The target is a pentapeptide repeat-containing protein from Listeria.

Target sequence: SGANLRGANLSGANLRGANLRGANLSWINWRDVVSLTVIAVQINTTRKNNQITYIKELEIWTTGCFQGTLEELKDSIEQTHASNDFLKRRYYRAINYILTEADFEEDLEEENNEI

Starting minibinder: DSEREIERALRQARRLAKRIAREEGVEVSKVFPAVQRDGSRLYLLLIYKDPAGRLGVYTAPYVSPAALRAQ

Predicted complex (target, then binder):
Amino acid sequence: SGANLRGANLSGANLRGANLRGANLSWINWRDVVSLTVIAVQINTTRKNNQITYIKELEIWTTGCFQGTLEELKDSIEQTHASNDFLKRRYYRAINYILTEADFEEDLEEENNEI
Amino acid sequence: DSEREIERALRQARRLAKRIAREEGVEVSKVFPAVQRDGSRLYLLLIYKDPAGRLGVYTAPYVSPAALRAQ
């Protein structure tokens, strides 16, 4: 159902065998996850410590109650903050950082192969 | 060592992915197995998009070979 899991570690014992579909997962702690490319950052916007998360393998972005593609996220930012360039720049900076981090393995391989 | 334990956990997650794919009505290749470390414990993660395109997450504890022998 729609259980509030703010700050919850996905590794919690109370979630054994649990399917979390439908839960607001935008604040889940993704620390120390292996075999997925998950990048999460917190920025101050109109809310403190607003977490933006990207799961590369699924091409899904989450923040607050939002889930969607990158294009849908950009549309949401433009709609919500149309007249506030300061806040929009903060979101876009975070998105750019996340996308850069998501390419870490590819970038490392390129550096290791350069002469 | 911990790298071997992570690999064992990933194998358990891959086996579980077939069950999750069947239960959720998604292709097994689209259920992504992963592992999360929490201190000395490992947890299996299965990450997928449900048929509606929403994020789905399934978790289970890793069962070490020593724990299996104690059963």

Every structure and outcome here is computed, reflecting how a model sees the interface rather than anything measured in a lab.

We begin by mutating the binder from P to R at position 33 and L to V at position 55, and the variant ranks worse. In the starting design, P33 only grazes target S35, but L55 rests against target L25 and I55 and makes a backbone hydrogen bond to Q67. Shorter valine may not span that hydrophobic patch, though the variant has no reliable pose to check.

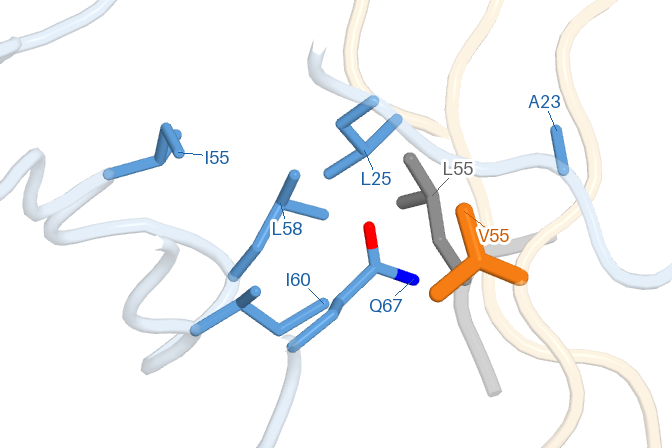
L to V at position 55 near target L25, I55 and Q67, with the old side chain gray, the new one orange and target residues blue. The close-ups each come from a single predicted structure, whose polar contacts are dashed; the text goes by what most predictions agree on, which may be fewer bonds.

Y to W at position 48, with A to R at position 52, gives a predicted gain and becomes the incumbent. Tyrosine's hydrogen bond to target N19 gives way to a light touch on N19 and L58, while loop position 52 has no lasting contact either way. Binder D38 and L45 also lose contacts, so the interface doesn't explain the gain.

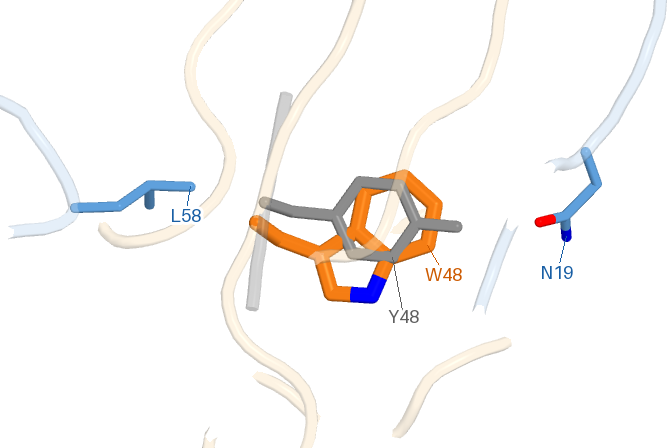
Y to W at position 48, beside target N19 and L58.

Next come Y to E at position 43 and Y to L at position 58, and the predicted loss is large. Y43 on the binder's second strand had packed and hydrogen-bonded with target R16, and Y58 on the third had lain against N19. Glutamate finds no steady partner, leucine merely brushes target L5 and A18, and the pose shifts. Losing both rings together may be the cost.

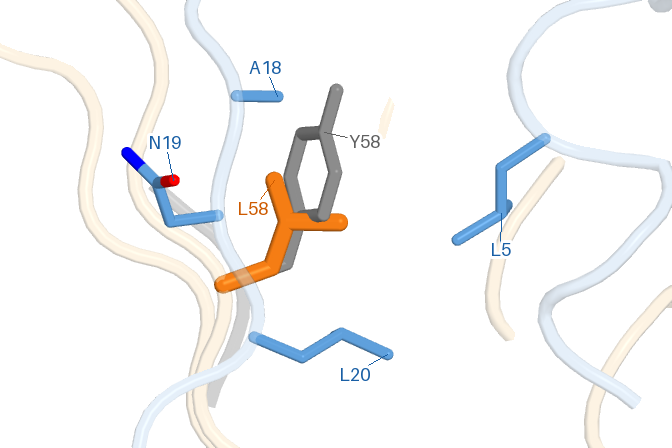
Y to L at position 58 near target L5, A18 and N19, with the old binder overlaid on the new pose.

I to V at position 47, with V to I at position 57, ranks better, and both mutations join the incumbent. The smaller V47 still reaches target W30, L36 and L58. Position 57 keeps target L20, trades L25 for W30 and loses its backbone hydrogen bond. Moving a methyl group between these strands plausibly improves the fit around W30.

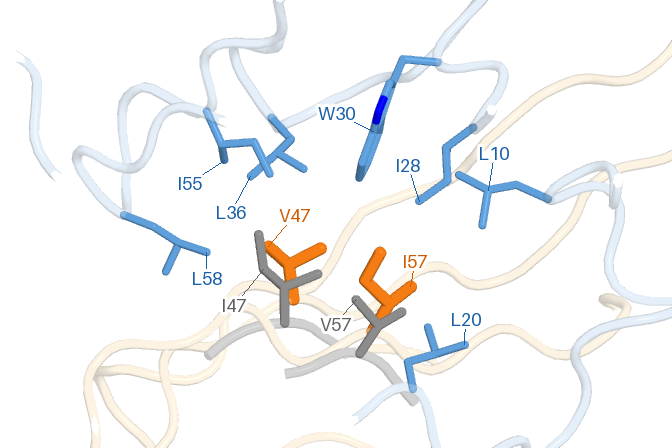
I to V at position 47 and V to I at position 57, among target L20, W30, L36 and L58.

With K to R at position 30 and A to T at position 34, the binder is predicted to bind far worse. In its loop, R30 gains a hydrogen bond to the backbone of target E57, where lysine only skimmed L58. But position 34 leaves target L36 for V33, the pose shifts, and binder V35 loses its backbone pairing with target V34.

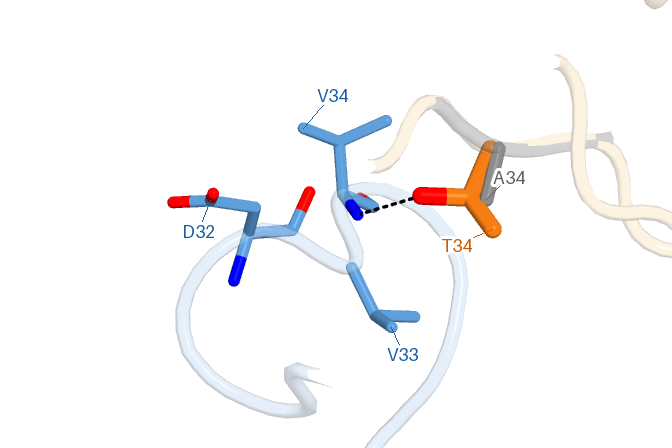
A to T at position 34 near target D32, V33 and V34, with the old binder overlaid on the new pose.

Pairing A to T at position 34 with Y to A at position 43 also ranks far worse. Alanine gives up tyrosine's packing on target S11 and G12. Threonine again moves from target L36 to V33, and in the shifted pose binder R37 loses its backbone bond to target D32. The repeat suggests that a branched side chain at 34 crowds the paired strands, although neither variant isolates it.

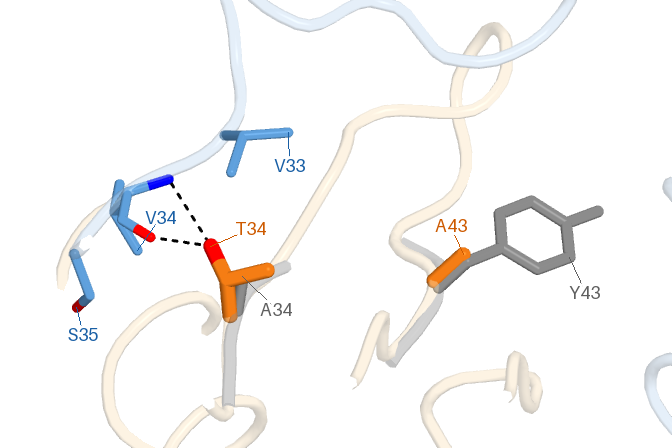
A to T at position 34 near target V33, V34 and S35, with the old binder overlaid on the new pose.

For Q to M at position 36 and I to V at position 57, the predicted effect is strongly negative. Glutamine's amide had hydrogen-bonded to the backbone of target N29 and R31. Methionine packs on I28, N29 and V33 but cannot replace those bonds, a likely penalty. V57 also loosens its hold on target L20 and leaves W30.

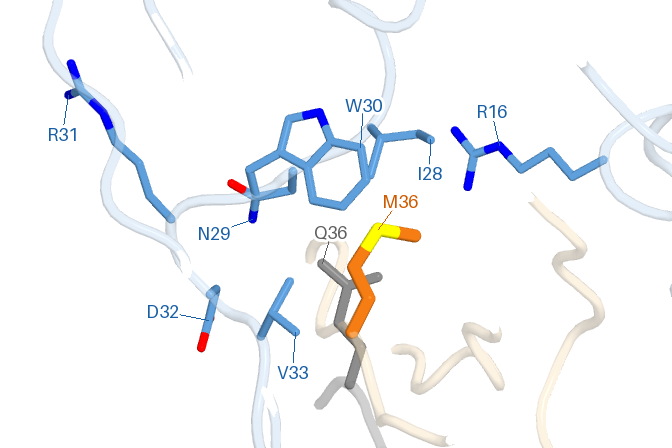
Q to M at position 36, beside target I28, N29, R31 and V33.

K to L at position 30 and L to Y at position 55 bring a large predicted loss, with no dependable pose. The lysine hardly met the target, whereas the leucine sat on target L25 and I55. Tyrosine may be too bulky there, though the loop mutation could contribute.

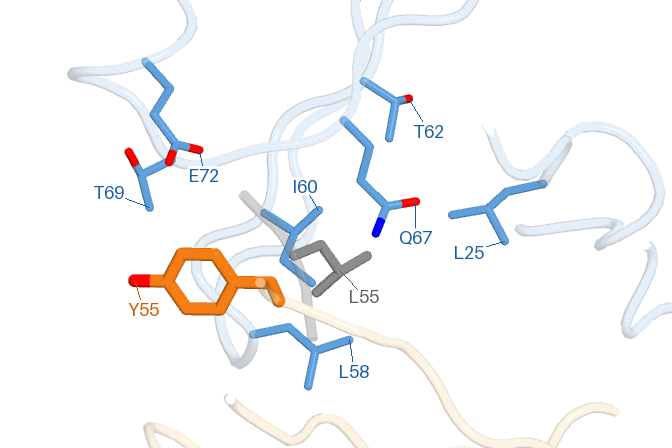
L to Y at position 55, near target L25, I60 and Q67.

Now take F to W at position 32 and K to W at position 49, which rank far worse. W32 keeps phenylalanine's packing on target E57 and L58 and adds a hydrogen bond. W49 moves to target I60, Q67 and G68, abandoning lysine's packing and hydrogen bond with L58. Perhaps this helical patch cannot comfortably take both large rings.

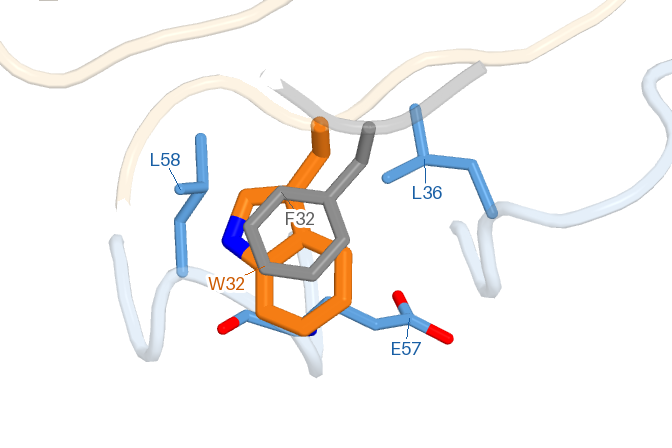
F to W at position 32, beside target L36, E57 and L58.

Q to N at position 36, with Y to P at position 43, is predicted to bind much worse, and its placement is uncertain. Asparagine may be too short to reach the backbone of target N29 and R31. Proline removes the ring lying on target S11 and G12 and could distort the binder's strand.

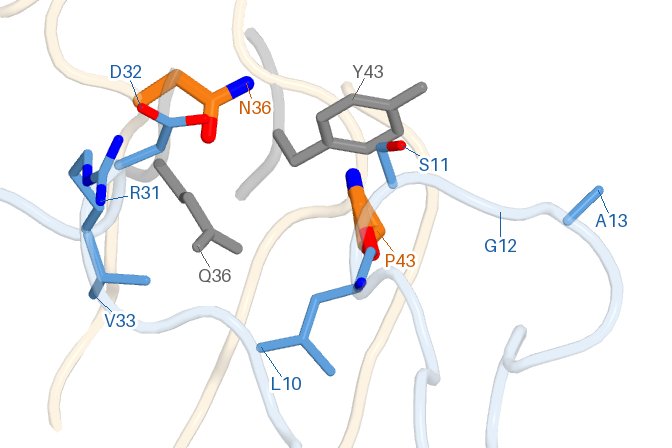
Q to N at position 36 and Y to P at position 43, near target S11, G12, R31 and V33.

F to Y at position 32 and Y to D at position 43 rank about level with the incumbent, which stays. Y32 preserves the packing on target E57 and L58 and hydrogen-bonds to the E57 backbone. D43 exchanges packing on target S11 and G12 for a salt bridge with R16, so a ring at 43 appears replaceable.

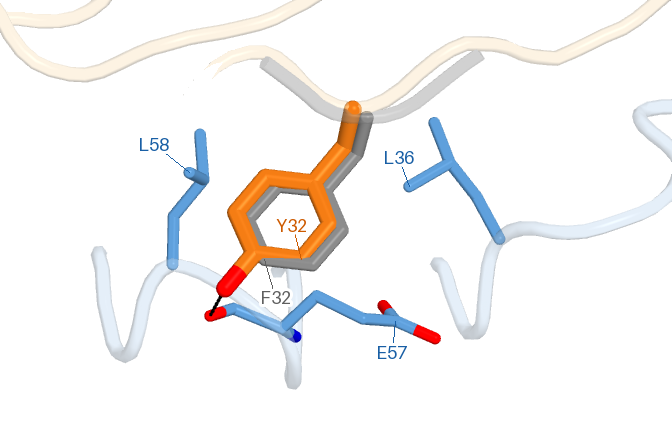
F to Y at position 32, beside target L36, E57 and L58.

The predicted effect of Y to W at position 43 and I to V at position 57 is neutral, and neither is kept. Tryptophan still covers target S11 and G12, adding a hydrogen bond to the S11 backbone. Valine holds target L20 but loses W30. Since valine is tolerated here, methionine at 36 looks the likelier cause of that earlier loss.

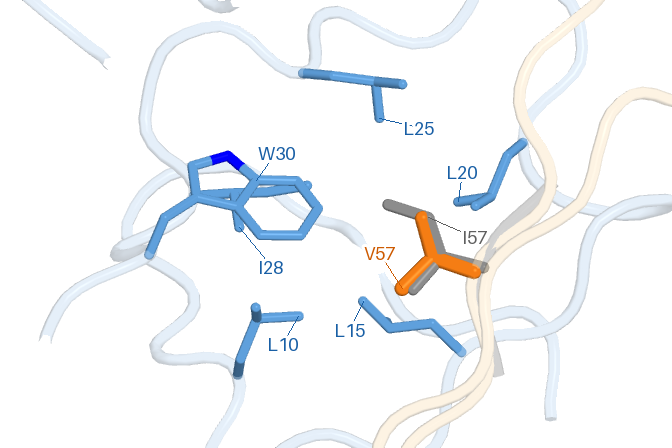
I to V at position 57, near target L20, L25 and W30.

V to K at position 35, with R to K at position 54, ranks far worse and yields no trustworthy pose. Binder V35 had paired its backbone with target V34, while R54 only grazed I60 and Q67. Valine favors strand geometry, so replacing it may unsettle the pairing.

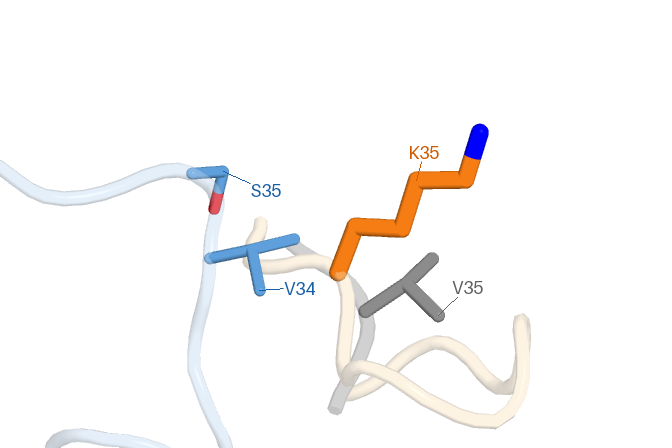
V to K at position 35, beside target V34 and S35.

A large predicted loss follows P to Q at position 33 and L to F at position 45. Position 33 stays marginal. F45 keeps target W30 but swaps V33 for I28, and the pose shifts, separating binder R37 from target D32 and binder I57 from target L20. The ring may be wedging the surfaces apart.

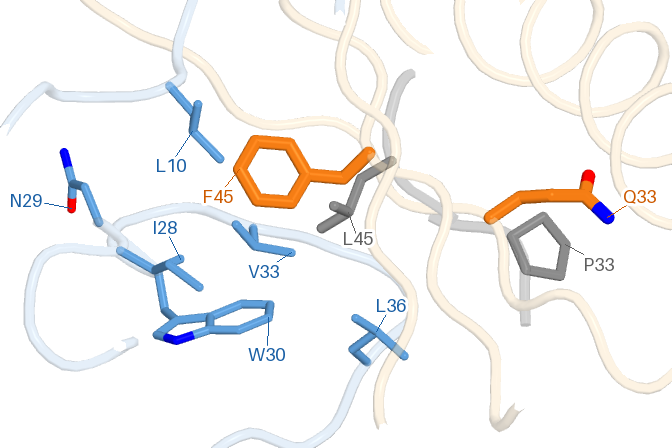
L to F at position 45 and P to Q at position 33, near target I28, W30 and V33.

K to L at position 49 and Y to R at position 58 leave the ranking essentially unchanged, so the incumbent stands. Leucine still packs on target L58, without lysine's hydrogen bond. Arginine settles against target R16 despite their like charges, where tyrosine had made only glancing contact. Both positions seem to have some latitude.

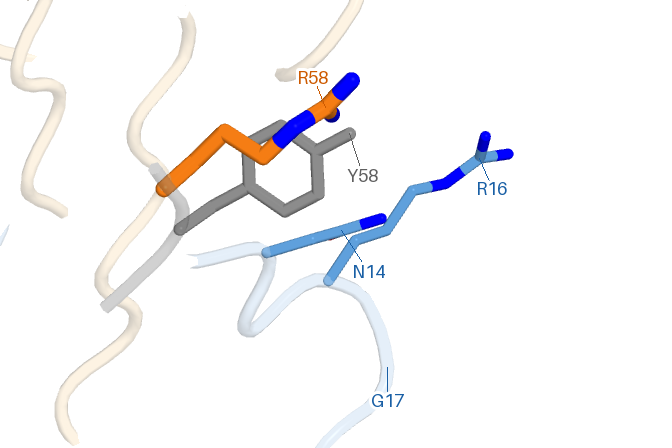
Y to R at position 58, near target N14, R16 and G17.

L to K at position 45, with K to R at position 49, is predicted to bind worse. R49 retains target L58 and adds a hydrogen bond to the E59 backbone. K45 stays on target W30 and bonds to the N29 backbone, but loses V33 as the pose shifts. A charge probably suits this hydrophobic spot poorly.

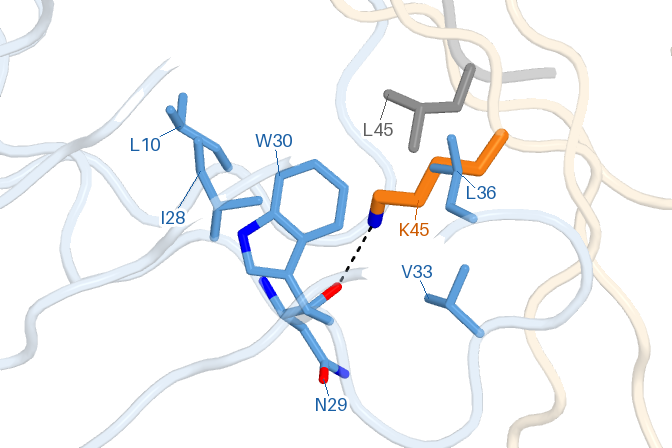
L to K at position 45, near target N29, W30 and V33.

Y to A at position 58 and T to L at position 59 rank far worse. Position 58 touches little before or after. Threonine had packed on target L15 and hydrogen-bonded to the L10 backbone; leucine, lacking a hydroxyl, just brushes N14. The pose shifts and binder Q36 loses its hydrogen bonds, suggesting that T59 helps set the alignment.

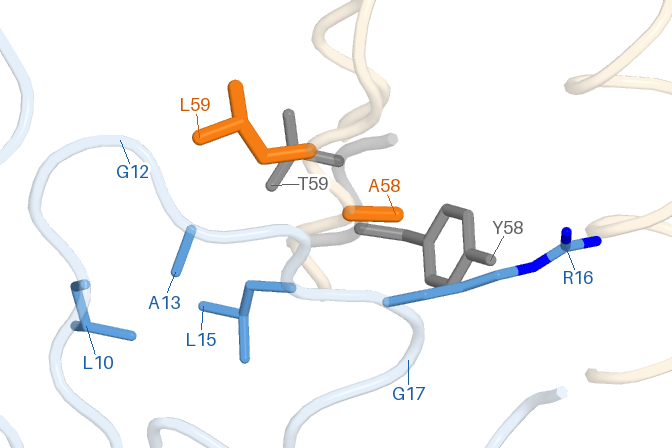
T to L at position 59 and Y to A at position 58, near target L10, L15 and R16.

With V to Q at position 35 and I to L at position 57, the predicted effect is sharply negative, and no pose is credible. The old residues had paired with target V34 and packed on L20 and W30, respectively. Both mutations remove branching next to the backbone, which may weaken the binder's strands.

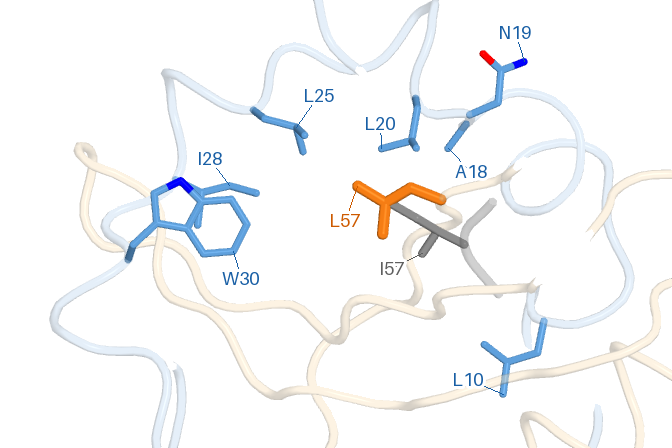
I to L at position 57, near target L20, I28 and W30.

I to F at position 57, with T to V at position 59, ranks worse. Phenylalanine spreads across target L10, L15, L20, L25 and I28 but leaves W30. Valine packs on L10 without threonine's hydrogen bond. Broader hydrophobic contact apparently doesn't make up for what is lost.

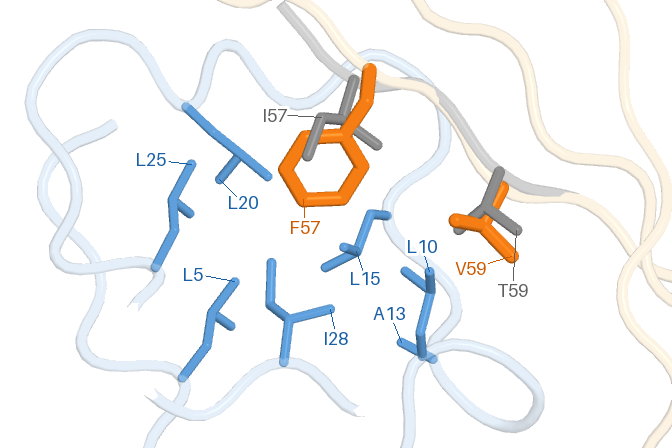
I to F at position 57 and T to V at position 59, among target L10, L15, L20 and L25.

The best design therefore carries V47, W48, R52 and I57. It ranks far better than the start, with a confidently predicted interface.

Final sequence: DSEREIERALRQARRLAKRIAREEGVEVSKVFPAVQRDGSRLYLLLVWKDPRGRLGIYTAPYVSPAALRAQ

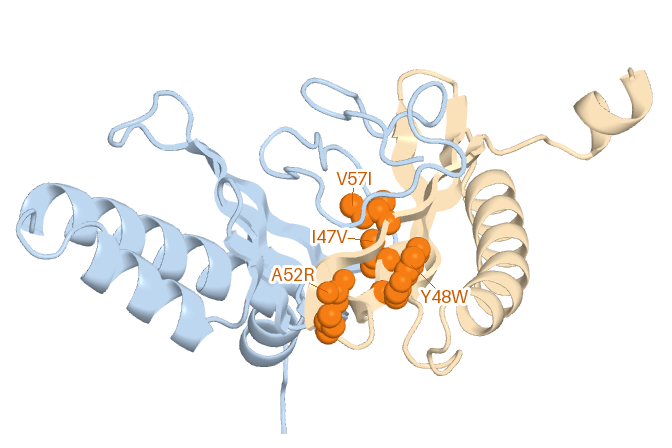
The final complex, with the target pale blue, the binder pale orange and side chains that differ from the start as orange spheres.

So what does this target want? Mutations came in pairs, so individual preferences are inferred. The predictions favor a binder strand paired with target D32 and V34, with small alanine at 34, valine at 35 and the backbone of R37 in register. They favor glutamine at 36 reaching the backbone of target N29 and R31, and threonine at 59 reaching that of L10.

Around target W30 they favor medium aliphatic side chains: leucine at 45, valine at 47 and isoleucine, or possibly valine, at 57. Binder L55 covers target L25 and I55, while phenylalanine or tyrosine at 32 and lysine or leucine at 49 cover target L58. Binder positions 43 and 58 accept some variety. The predictions argue against extra bulk at 34, 45, 49 and 55, charge at 45, and trading the strand pairing or the hydrogen bonds at 36 and 59 for more packing.